Sequence changes in a minibinder against an HPt domain-containing protein

The target was an HPt domain-containing protein from Saprospiraceae.

Target sequence: MEPSIDLTYIRRMAYMDDLLMVELLQNWVFDVNERIIFMEQAIQNNKSHHFFKIIHEIKTSFLIIGSGHGLKYCEFLMLNLSNGETLTHQDILKLKDIYTEIVQTIAIQKLNLKLI

Starting binder sequence: YPTFREIYLKYMGIVGALSKEEALAFLEAKEKETKALYAPVKDEDTEEATQYRRILATIDIAFHKVN

In silico complex, binder last:
């Protein structure tokens, strides 16, 4: 039941600097949360022309954190949008579940990093 | 020195206001500029070297988001 993330890219960008690693991970958490909130608002306000772009942005974030599960789910949503379907609250709940599992994994990774 | 999130939001704001082609050109130019400016100190264990890495990480992420 461990969420599958791969921190290879983030670690490379951090140049093995543990402080920057923590900063990148924390920024990821805040940034994706803001994207999800923006998506919820777009659904509430029926701004369907924003849906594809917002999902694409979240997909890129899953790519950066190395979440295959999140990446595939975003691709599924983008395919549905391309086929004329819309985004529902249930779709966002699933996205939030994936996000929450990654946040828990990130919290564990941050505890394992020594900060000086 | 600004925090990583401050740098990140600055760059996302700039590239968000540009066309794809303009954003890619901006990021490429900024990458070259940053590497040249920080070349003397990039390998040190200092705040300045950390700032260099923050800027480069931001640019790399921005490239992914623009493409």
């Amino acid at each position: 039941m461990e969420p599958s993330i791969d921190l290879t890219y983030i670690r490379r960008m951090a140049y093995m600097d543990d402080l920057l690693m923590v900063e990148l991970l924390q920024n990821w958490v805040f940034d994706v949360n803001e994207r999800i909130i923006f998506m919820e608002q777009a659904i509430q306000n029926n701004k369907s022309h924003h849906f594809f772009k917002i999902i694409h942005e979240i997909k890129t974030s899953f790519l950066i954190i190395g979440s295959g599960h999140g990446l595939k789910y975003c691709e599924f949503l983008m395919l549905n949008l391309s086929n004329g379907e819309t985004l529902t609250h249930q779709d966002i709940l699933k996205l939030k579940d994936i996000y929450t599992e990654i946040v828990q994994t990130i919290a564990i990774q941050k505890l394992n990093l020594k900060l000086i | 020195y600004p925090t990583f999130r401050e740098i990140y939001l600055k760059y996302m704001g700039i590239v968000g206001a540009l066309s794809k082609e303009e954003a890619l050109a901006f990021l490429e130019a900024k990458e070259k500029e940053t590497k040249a400016l920080y070349a003397p100190v990039k390998d040190e264990d200092t705040e300045e070297a950390t700032q260099y890495r923050r800027i480069l990480a931001t640019i790399d992420i921005a490239f992914h988001k623009v493409n």

Nothing here was measured; all structures and outcomes were computed predictions.

Mutant 1. Glu21→Ala changed a residue in the binder's second helix that had no lasting contact with the target. The variant was predicted to bind about as well as the starting design, which remained the parent sequence, the best so far and the basis for the next mutant. Ala21 also stayed clear of the target, which probably explains the indifference, although binder Phe4 lost its contact with target Leu20.

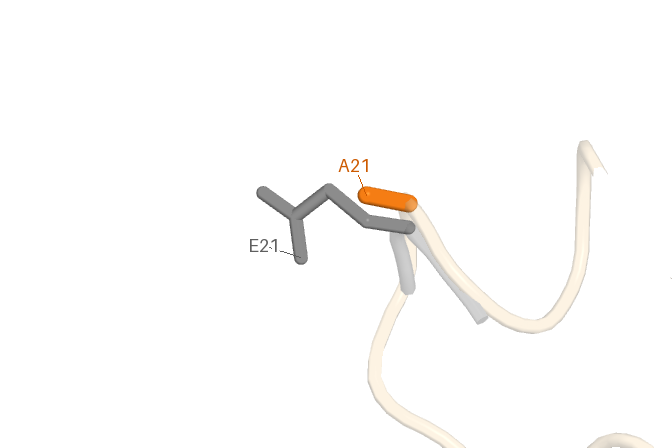
Glu21→Ala, with the old side chain in gray and the new one in orange; target residues, blue in the close-ups, are too distant to appear here. Dashes in these pictures mark polar contacts in a single prediction; the description keeps to bonds found in a majority of the models.

Mutant 2. Arg5→Tyr + Arg53→Leu replaced two binder arginines. Arg5, in the first helix, had hydrogen-bonded to target Asn27, rested against target Phe30 and formed salt bridges with target Asp31 and Glu34. Arg53, in the third helix, had touched target Tyr15 and paired with target Asp17. Swapping in both left a far weaker predicted binder. It could not be placed reliably on the target. Losing two positive charges that faced acidic residues may have contributed, but this mutant alone could not divide the blame.

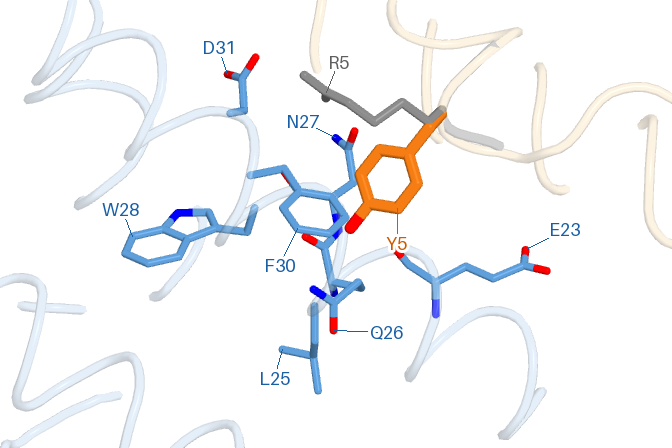
Arg5→Tyr, overlaid on the parent's pose, with target residues including Asn27, Phe30 and Asp31.

Mutant 3. Lys10→Glu reversed a charge in the binder's first helix, at a position with no persistent target contact. The mutant was expected to bind much less avidly than the parent sequence. Glu10 made no contact either, yet the interface shifted. Binder Phe4 and Arg5 let go of target Asn27, and Arg5 lost its bridge to target Asp31, while binder Leu9 met target Phe30 and Asp31 and binder Gly16 reached target Lys53. Extra negative charge may suit this acidic surface poorly, though no direct contact explained the result.

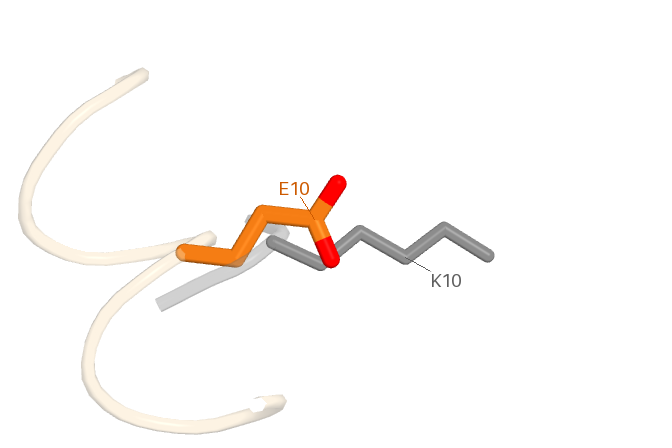
Lys10→Glu, with no target residue near enough to be drawn.

Mutant 4. Phe4→Lys replaced a ring in the binder's first helix that had lain against target Leu20, Glu23, Leu24 and Asn27. The computed verdict was greatly reduced binding, and no trustworthy bound arrangement emerged. A likely reason is that the two target leucines make this patch partly hydrophobic, and stripping water from a charged amine to bury it there is costly.

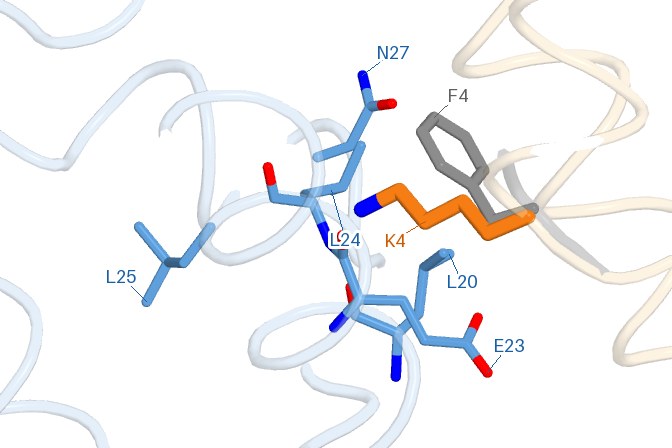
Phe4→Lys, overlaid on the parent's pose, with target Leu20, Glu23, Leu24, Leu25 and Asn27.

Mutant 5. Tyr8→Leu + Ala57→Trp altered the binder's first and third helices. Tyr8 had packed against target Asn27 and Asp31 and hydrogen-bonded to the latter, while Ala57 had only grazed target Met13 and Leu24. The predicted change in binding was a large decrease, with the binder's position left uncertain. Leucine cannot supply tyrosine's hydrogen bond, and tryptophan may have been too bulky for the space around alanine; either or both could have been responsible.

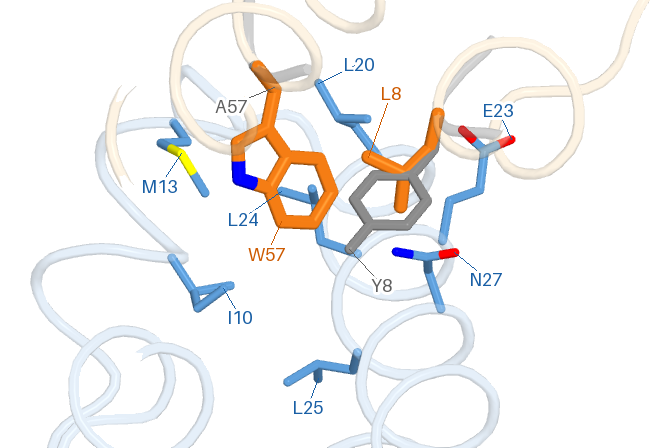
Tyr8→Leu + Ala57→Trp, overlaid on the parent's pose, with target residues including Met13, Leu20, Leu24 and Asn27.

Mutant 6. Lys65→Glu reversed a charge near the end of the binder's third helix. The lysine had formed a salt bridge with target Asp31, touched target Thr60 and hydrogen-bonded to target Ser61. For this variant, the modelled interface bound worse. Glu65 kept the contact with target Thr60 and paired with target Arg35, but it also sat close to target Asp31. Repulsion between the two carboxylates probably outweighed the new salt bridge.

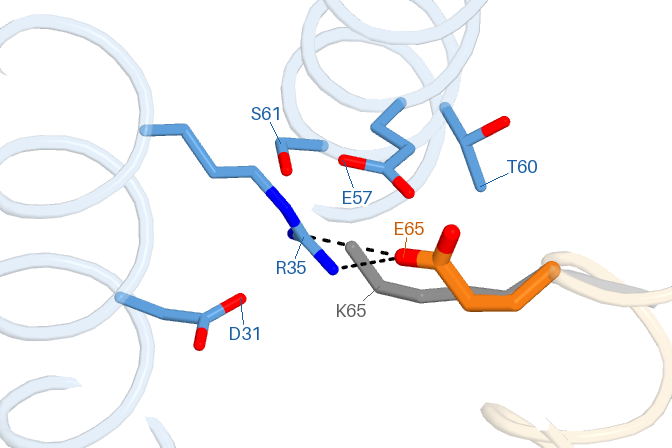
Lys65→Glu with target Asp31, Arg35, Glu57, Thr60 and Ser61.

Mutant 7. Arg54→Ala shortened a side chain in the binder's third helix that had been paired with target Glu23. The variant was predicted to bind about equally well, and was not carried forward. Ala54 merely brushed target Leu20, but binder Tyr38 and Leu56 settled against target Tyr15, and binder Thr50 hydrogen-bonded to target Asp17. These gains may have offset the loss, or the salt bridge may have been worth little, as is common where water competes for the charges.

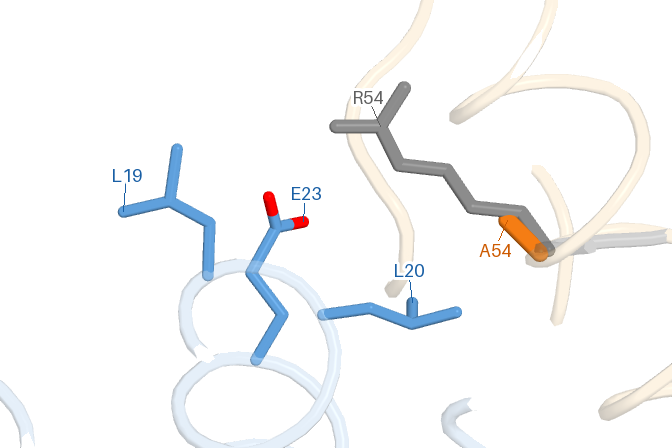
Arg54→Ala with target Leu19, Leu20 and Glu23.

Mutant 8. Arg5→Tyr, now alone, replaced the binder arginine that had engaged target Asn27, Phe30, Asp31 and Glu34. Swapping it in left a roughly equal predicted binder, and the parent sequence stood. Tyr5 retained only the packing against target Phe30. Elsewhere, binder Tyr38 and Leu56 met target Tyr15, and binder Ala57 met target Leu24. A large ring could apparently stand in for arginine without its salt bridges, which pointed to Arg53→Leu, or the combination, as the trouble in mutant 2.

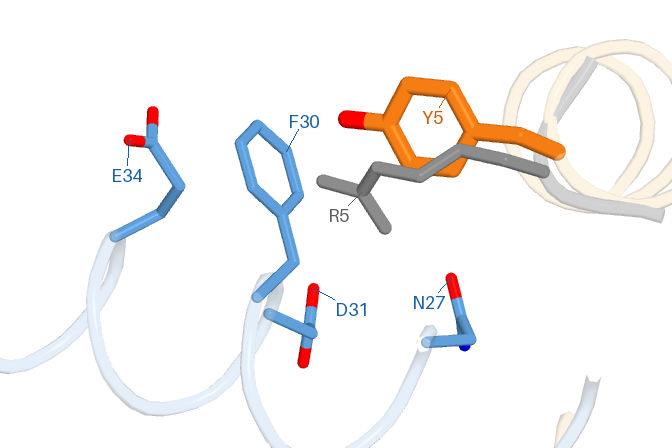
Arg5→Tyr with target Asn27, Phe30, Asp31 and Glu34.

Mutant 9. Arg5→Val put a short, branched side chain in place of the same arginine, which had spanned target Asn27 to Glu34. The mutant was expected to bind far less avidly than the parent sequence. Val5 scarcely reached target Asn27, and binder Arg53 lost its bridge to target Asp17. Unlike tyrosine, valine seemed too short to cover target Phe30, so it gave up both the packing and the polar contacts.

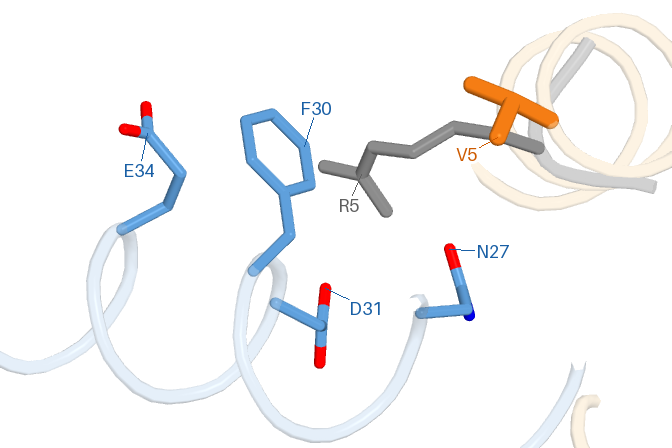
Arg5→Val with target Asn27, Phe30, Asp31 and Glu34.

Mutant 10. Arg5→Ser placed a small polar residue where the arginine had met target Asn27, Phe30, Asp31 and Glu34. The computed verdict was sharply reduced binding. There was no dependable pose from which to read contacts, but the result fitted the idea that this binder position needed length and packing surface, which a small hydroxyl-bearing side chain lacks.

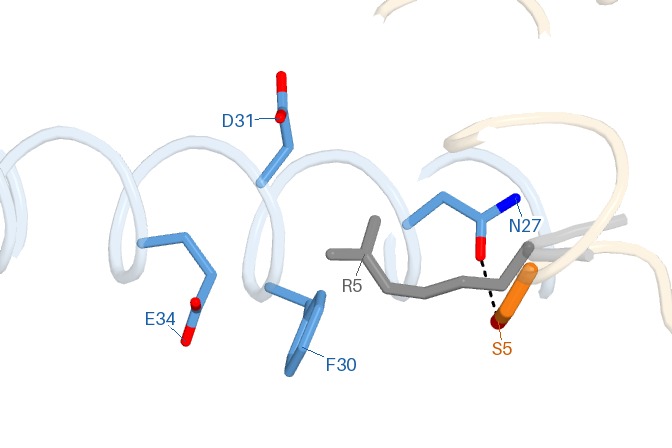
Arg5→Ser with target Asn27, Phe30, Asp31 and Glu34.

Mutant 11. Phe4→Val exchanged the binder ring lying against target Leu20, Glu23, Leu24 and Asn27 for a smaller hydrophobic group. Predicted binding increased, and this mutant became the parent sequence. Val4 still packed against target Glu23, Leu24 and Asn27 and added a backbone hydrogen bond to that glutamate. Binder Ala57, His64 and Lys65 gained contacts with target Leu24, Ile64 and the Glu57 backbone, respectively, while binder Ile61 left target Met13. The smaller side chain may have let both helices sit more snugly while keeping the patch nonpolar.

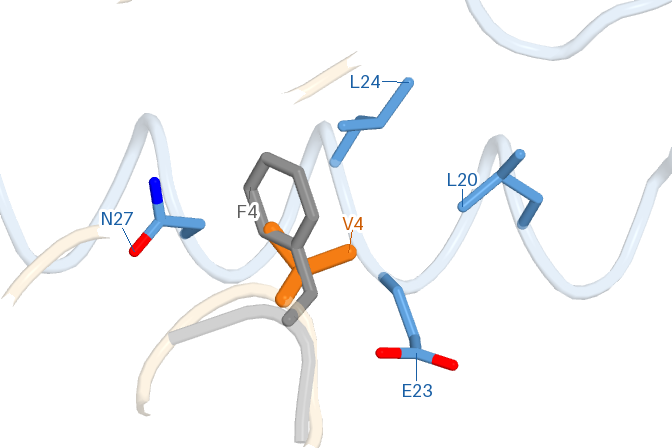
Phe4→Val with target Leu20, Glu23, Leu24 and Asn27.

Mutant 12. Tyr8→Lys + Ile61→Met replaced the binder tyrosine that held target Asn27 and Asp31, along with a third-helix isoleucine in light contact with target Tyr9, Leu24 and Ile64. For this variant, the modelled interface bound much worse. Lys8 paired with target Asp31, but binder Lys65 lost its own bridge to that residue, and binder Val4 slipped off target Asn27. Met61 made the same faint contacts as isoleucine, so suspicion fell on position 8, although the pair could not establish that.

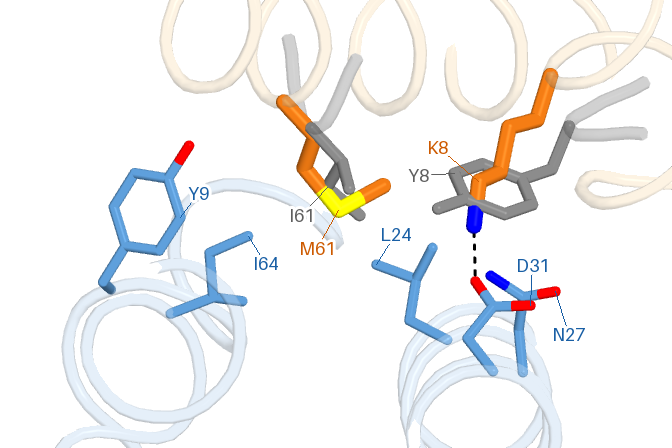
Tyr8→Lys + Ile61→Met with target Tyr9, Leu24, Asn27, Asp31 and Ile64.

Mutant 13. Tyr8→Lys alone removed the binder ring that had covered target Asn27 and hydrogen-bonded to target Asp31. The variant was predicted to bind far worse, so this change sufficed without Ile61→Met. Lys8 touched target Asp31 and formed a salt bridge with it, but missed target Asn27, and binder Lys65 lost hydrogen bonds to target Glu57 and Thr60. A complementary charge was apparently a poor substitute for a rigid ring that both packs and positions a hydroxyl.

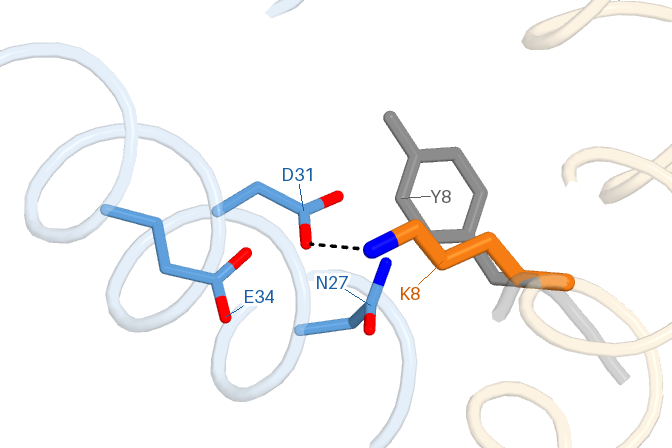
Tyr8→Lys with target Asn27, Asp31 and Glu34.

Mutant 14. Arg5→Asn shortened a binder residue whose only steady contact in the current parent sequence was with target Phe30. Swapping it in left a weaker predicted binder. Asn5 still touched that ring and also hydrogen-bonded to target Asn27, while binder Lys65 traded its hydrogen bond to target Thr60 for packing. These contacts did not clearly explain the loss, though it matched the apparent preference for a large residue at position 5.

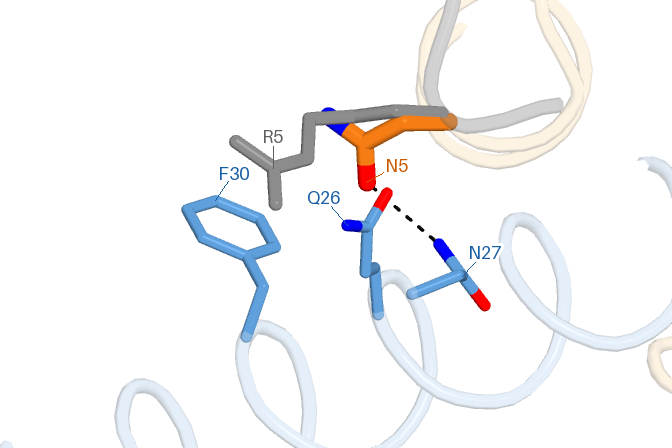
Arg5→Asn with target Gln26, Asn27 and Phe30.

Mutant 15. Thr50→Arg lengthened a residue in the binder's third helix that had no consistent target contact. The mutant was expected to bind more avidly than the parent sequence, and replaced it. Arg50 formed a salt bridge with Asp17 in a target loop and lay against target Leu19. The larger side chain probably extended the interface to a surface that threonine did not reliably reach.

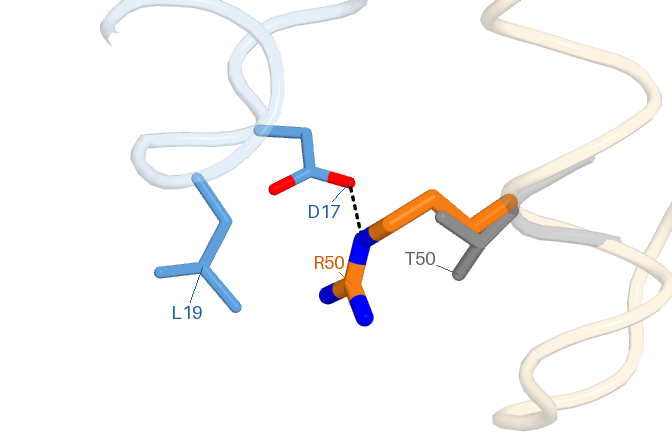
Thr50→Arg with target Asp17 and Leu19.

Mutant 16. Arg50→His + Leu56→Ile replaced the new binder arginine, which engaged target Asp17 and Leu19, and a third-helix leucine that skimmed target Tyr15. The computed verdict was essentially unchanged binding, and neither change was kept. His50 only grazed target Asp17, Ile56 behaved like the leucine, and binder Arg53 lost its salt bridge. New packing of binder Tyr38 against target Tyr15 and binder Ile61 against target Leu24 may have compensated. Either way, a salt bridge from position 50 appeared dispensable.

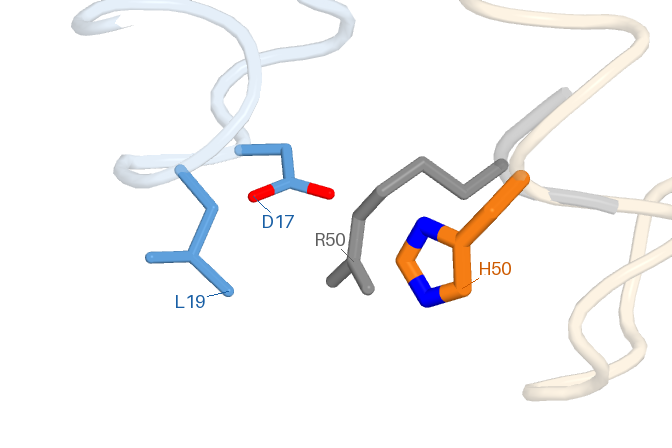
Arg50→His with target Asp17 and Leu19.

Mutant 17. Leu56→Met + Lys65→Phe made two changes in the binder's third helix. Leu56 had lightly touched target Tyr15. Lys65 had paired with target Asp31, hydrogen-bonded to target Thr60, Ser61 and the Glu57 backbone, and touched target Ile64. Predicted binding increased, and both changes entered the parent sequence. Met56 had no stable target contact, whereas Phe65 packed against target Arg35, Glu57, Thr60 and Ile64. Even charged side chains offer carbon surface, which a ring can cover without the cost of burying a charge of its own. That could explain the gain, but neither change was tested alone.

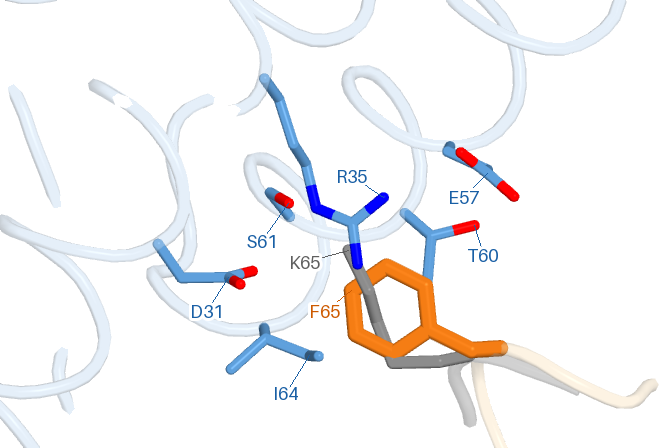
Lys65→Phe with target Asp31, Arg35, Glu57, Thr60, Ser61 and Ile64.

Mutant 18. Arg50→Tyr put a ring where the binder arginine had paired with target Asp17 and touched target Leu19. For this variant, the modelled interface bound much as before, so arginine stayed. Tyr50 rested on target Leu19 and Leu20 and hydrogen-bonded to target Glu23 and the Leu20 backbone, while binder Arg54 lost contact with that leucine. The new packing and hydrogen bonds seemed to balance the lost salt bridge.

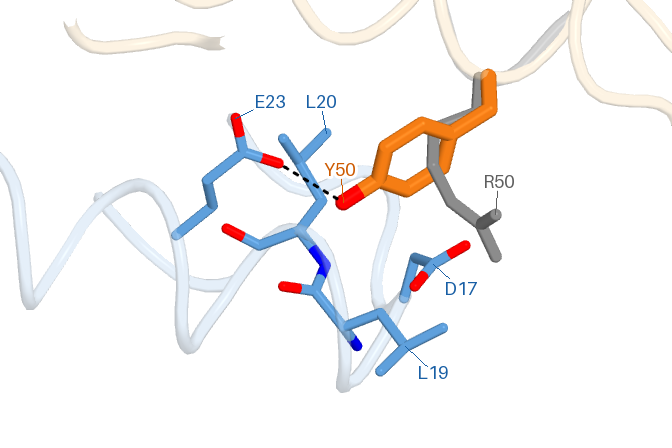
Arg50→Tyr with target Asp17, Leu19, Leu20 and Glu23.

The best design overall was mutant 17, which carried Phe4→Val + Thr50→Arg + Leu56→Met + Lys65→Phe. It was predicted to bind far better than the starting design, with a confidently modelled interface.

Final binder sequence: YPTVREIYLKYMGIVGALSKEEALAFLEAKEKETKALYAPVKDEDTEEARQYRRIMATIDIAFHFVN

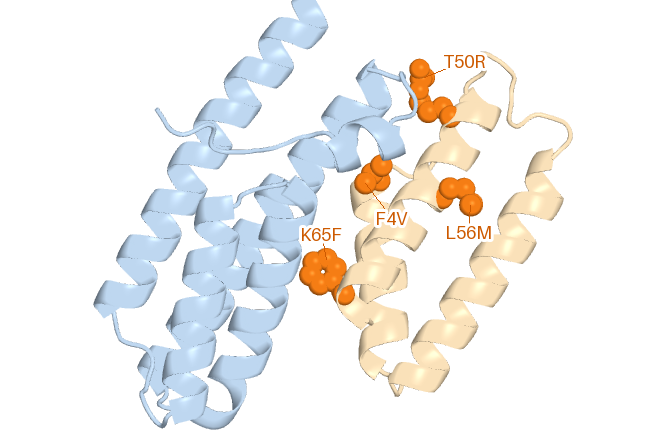
The final complex, with the target in pale blue, the binder in pale orange and side chains that differ from the start as orange spheres.

The predictions favored a binder that met this target with its first and third helices. On the first, they favored a compact hydrophobic residue at position 4, against target Glu23, Leu24 and Asn27. Position 5 needed a large side chain, arginine or tyrosine, over target Phe30, and position 8 did best with tyrosine against target Asn27 and Asp31.

On the third helix, arginine at position 50 improved on threonine by the target's Asp17 and Leu19, and tyrosine served about as well. Binder Arg53, facing target Tyr15 and Asp17, looked worth keeping, whereas binder Arg54 was replaceable. Binder Ala57, Asp60, Ile61 and His64 together covered target Tyr9, Met13 and Leu24, though none was changed alone. Phenylalanine at position 65, introduced alongside Met56, suited the surface around target Thr60 and Ile64.

The predictions disfavored lysine at binder positions 4 and 8, short side chains at 5, and glutamate at 10 and 65; tryptophan at 57 was suspect, but was tried only in a pair. Across these mutants, a new salt bridge did not guarantee better predicted binding, and side-chain size and packing appeared to matter at least as much.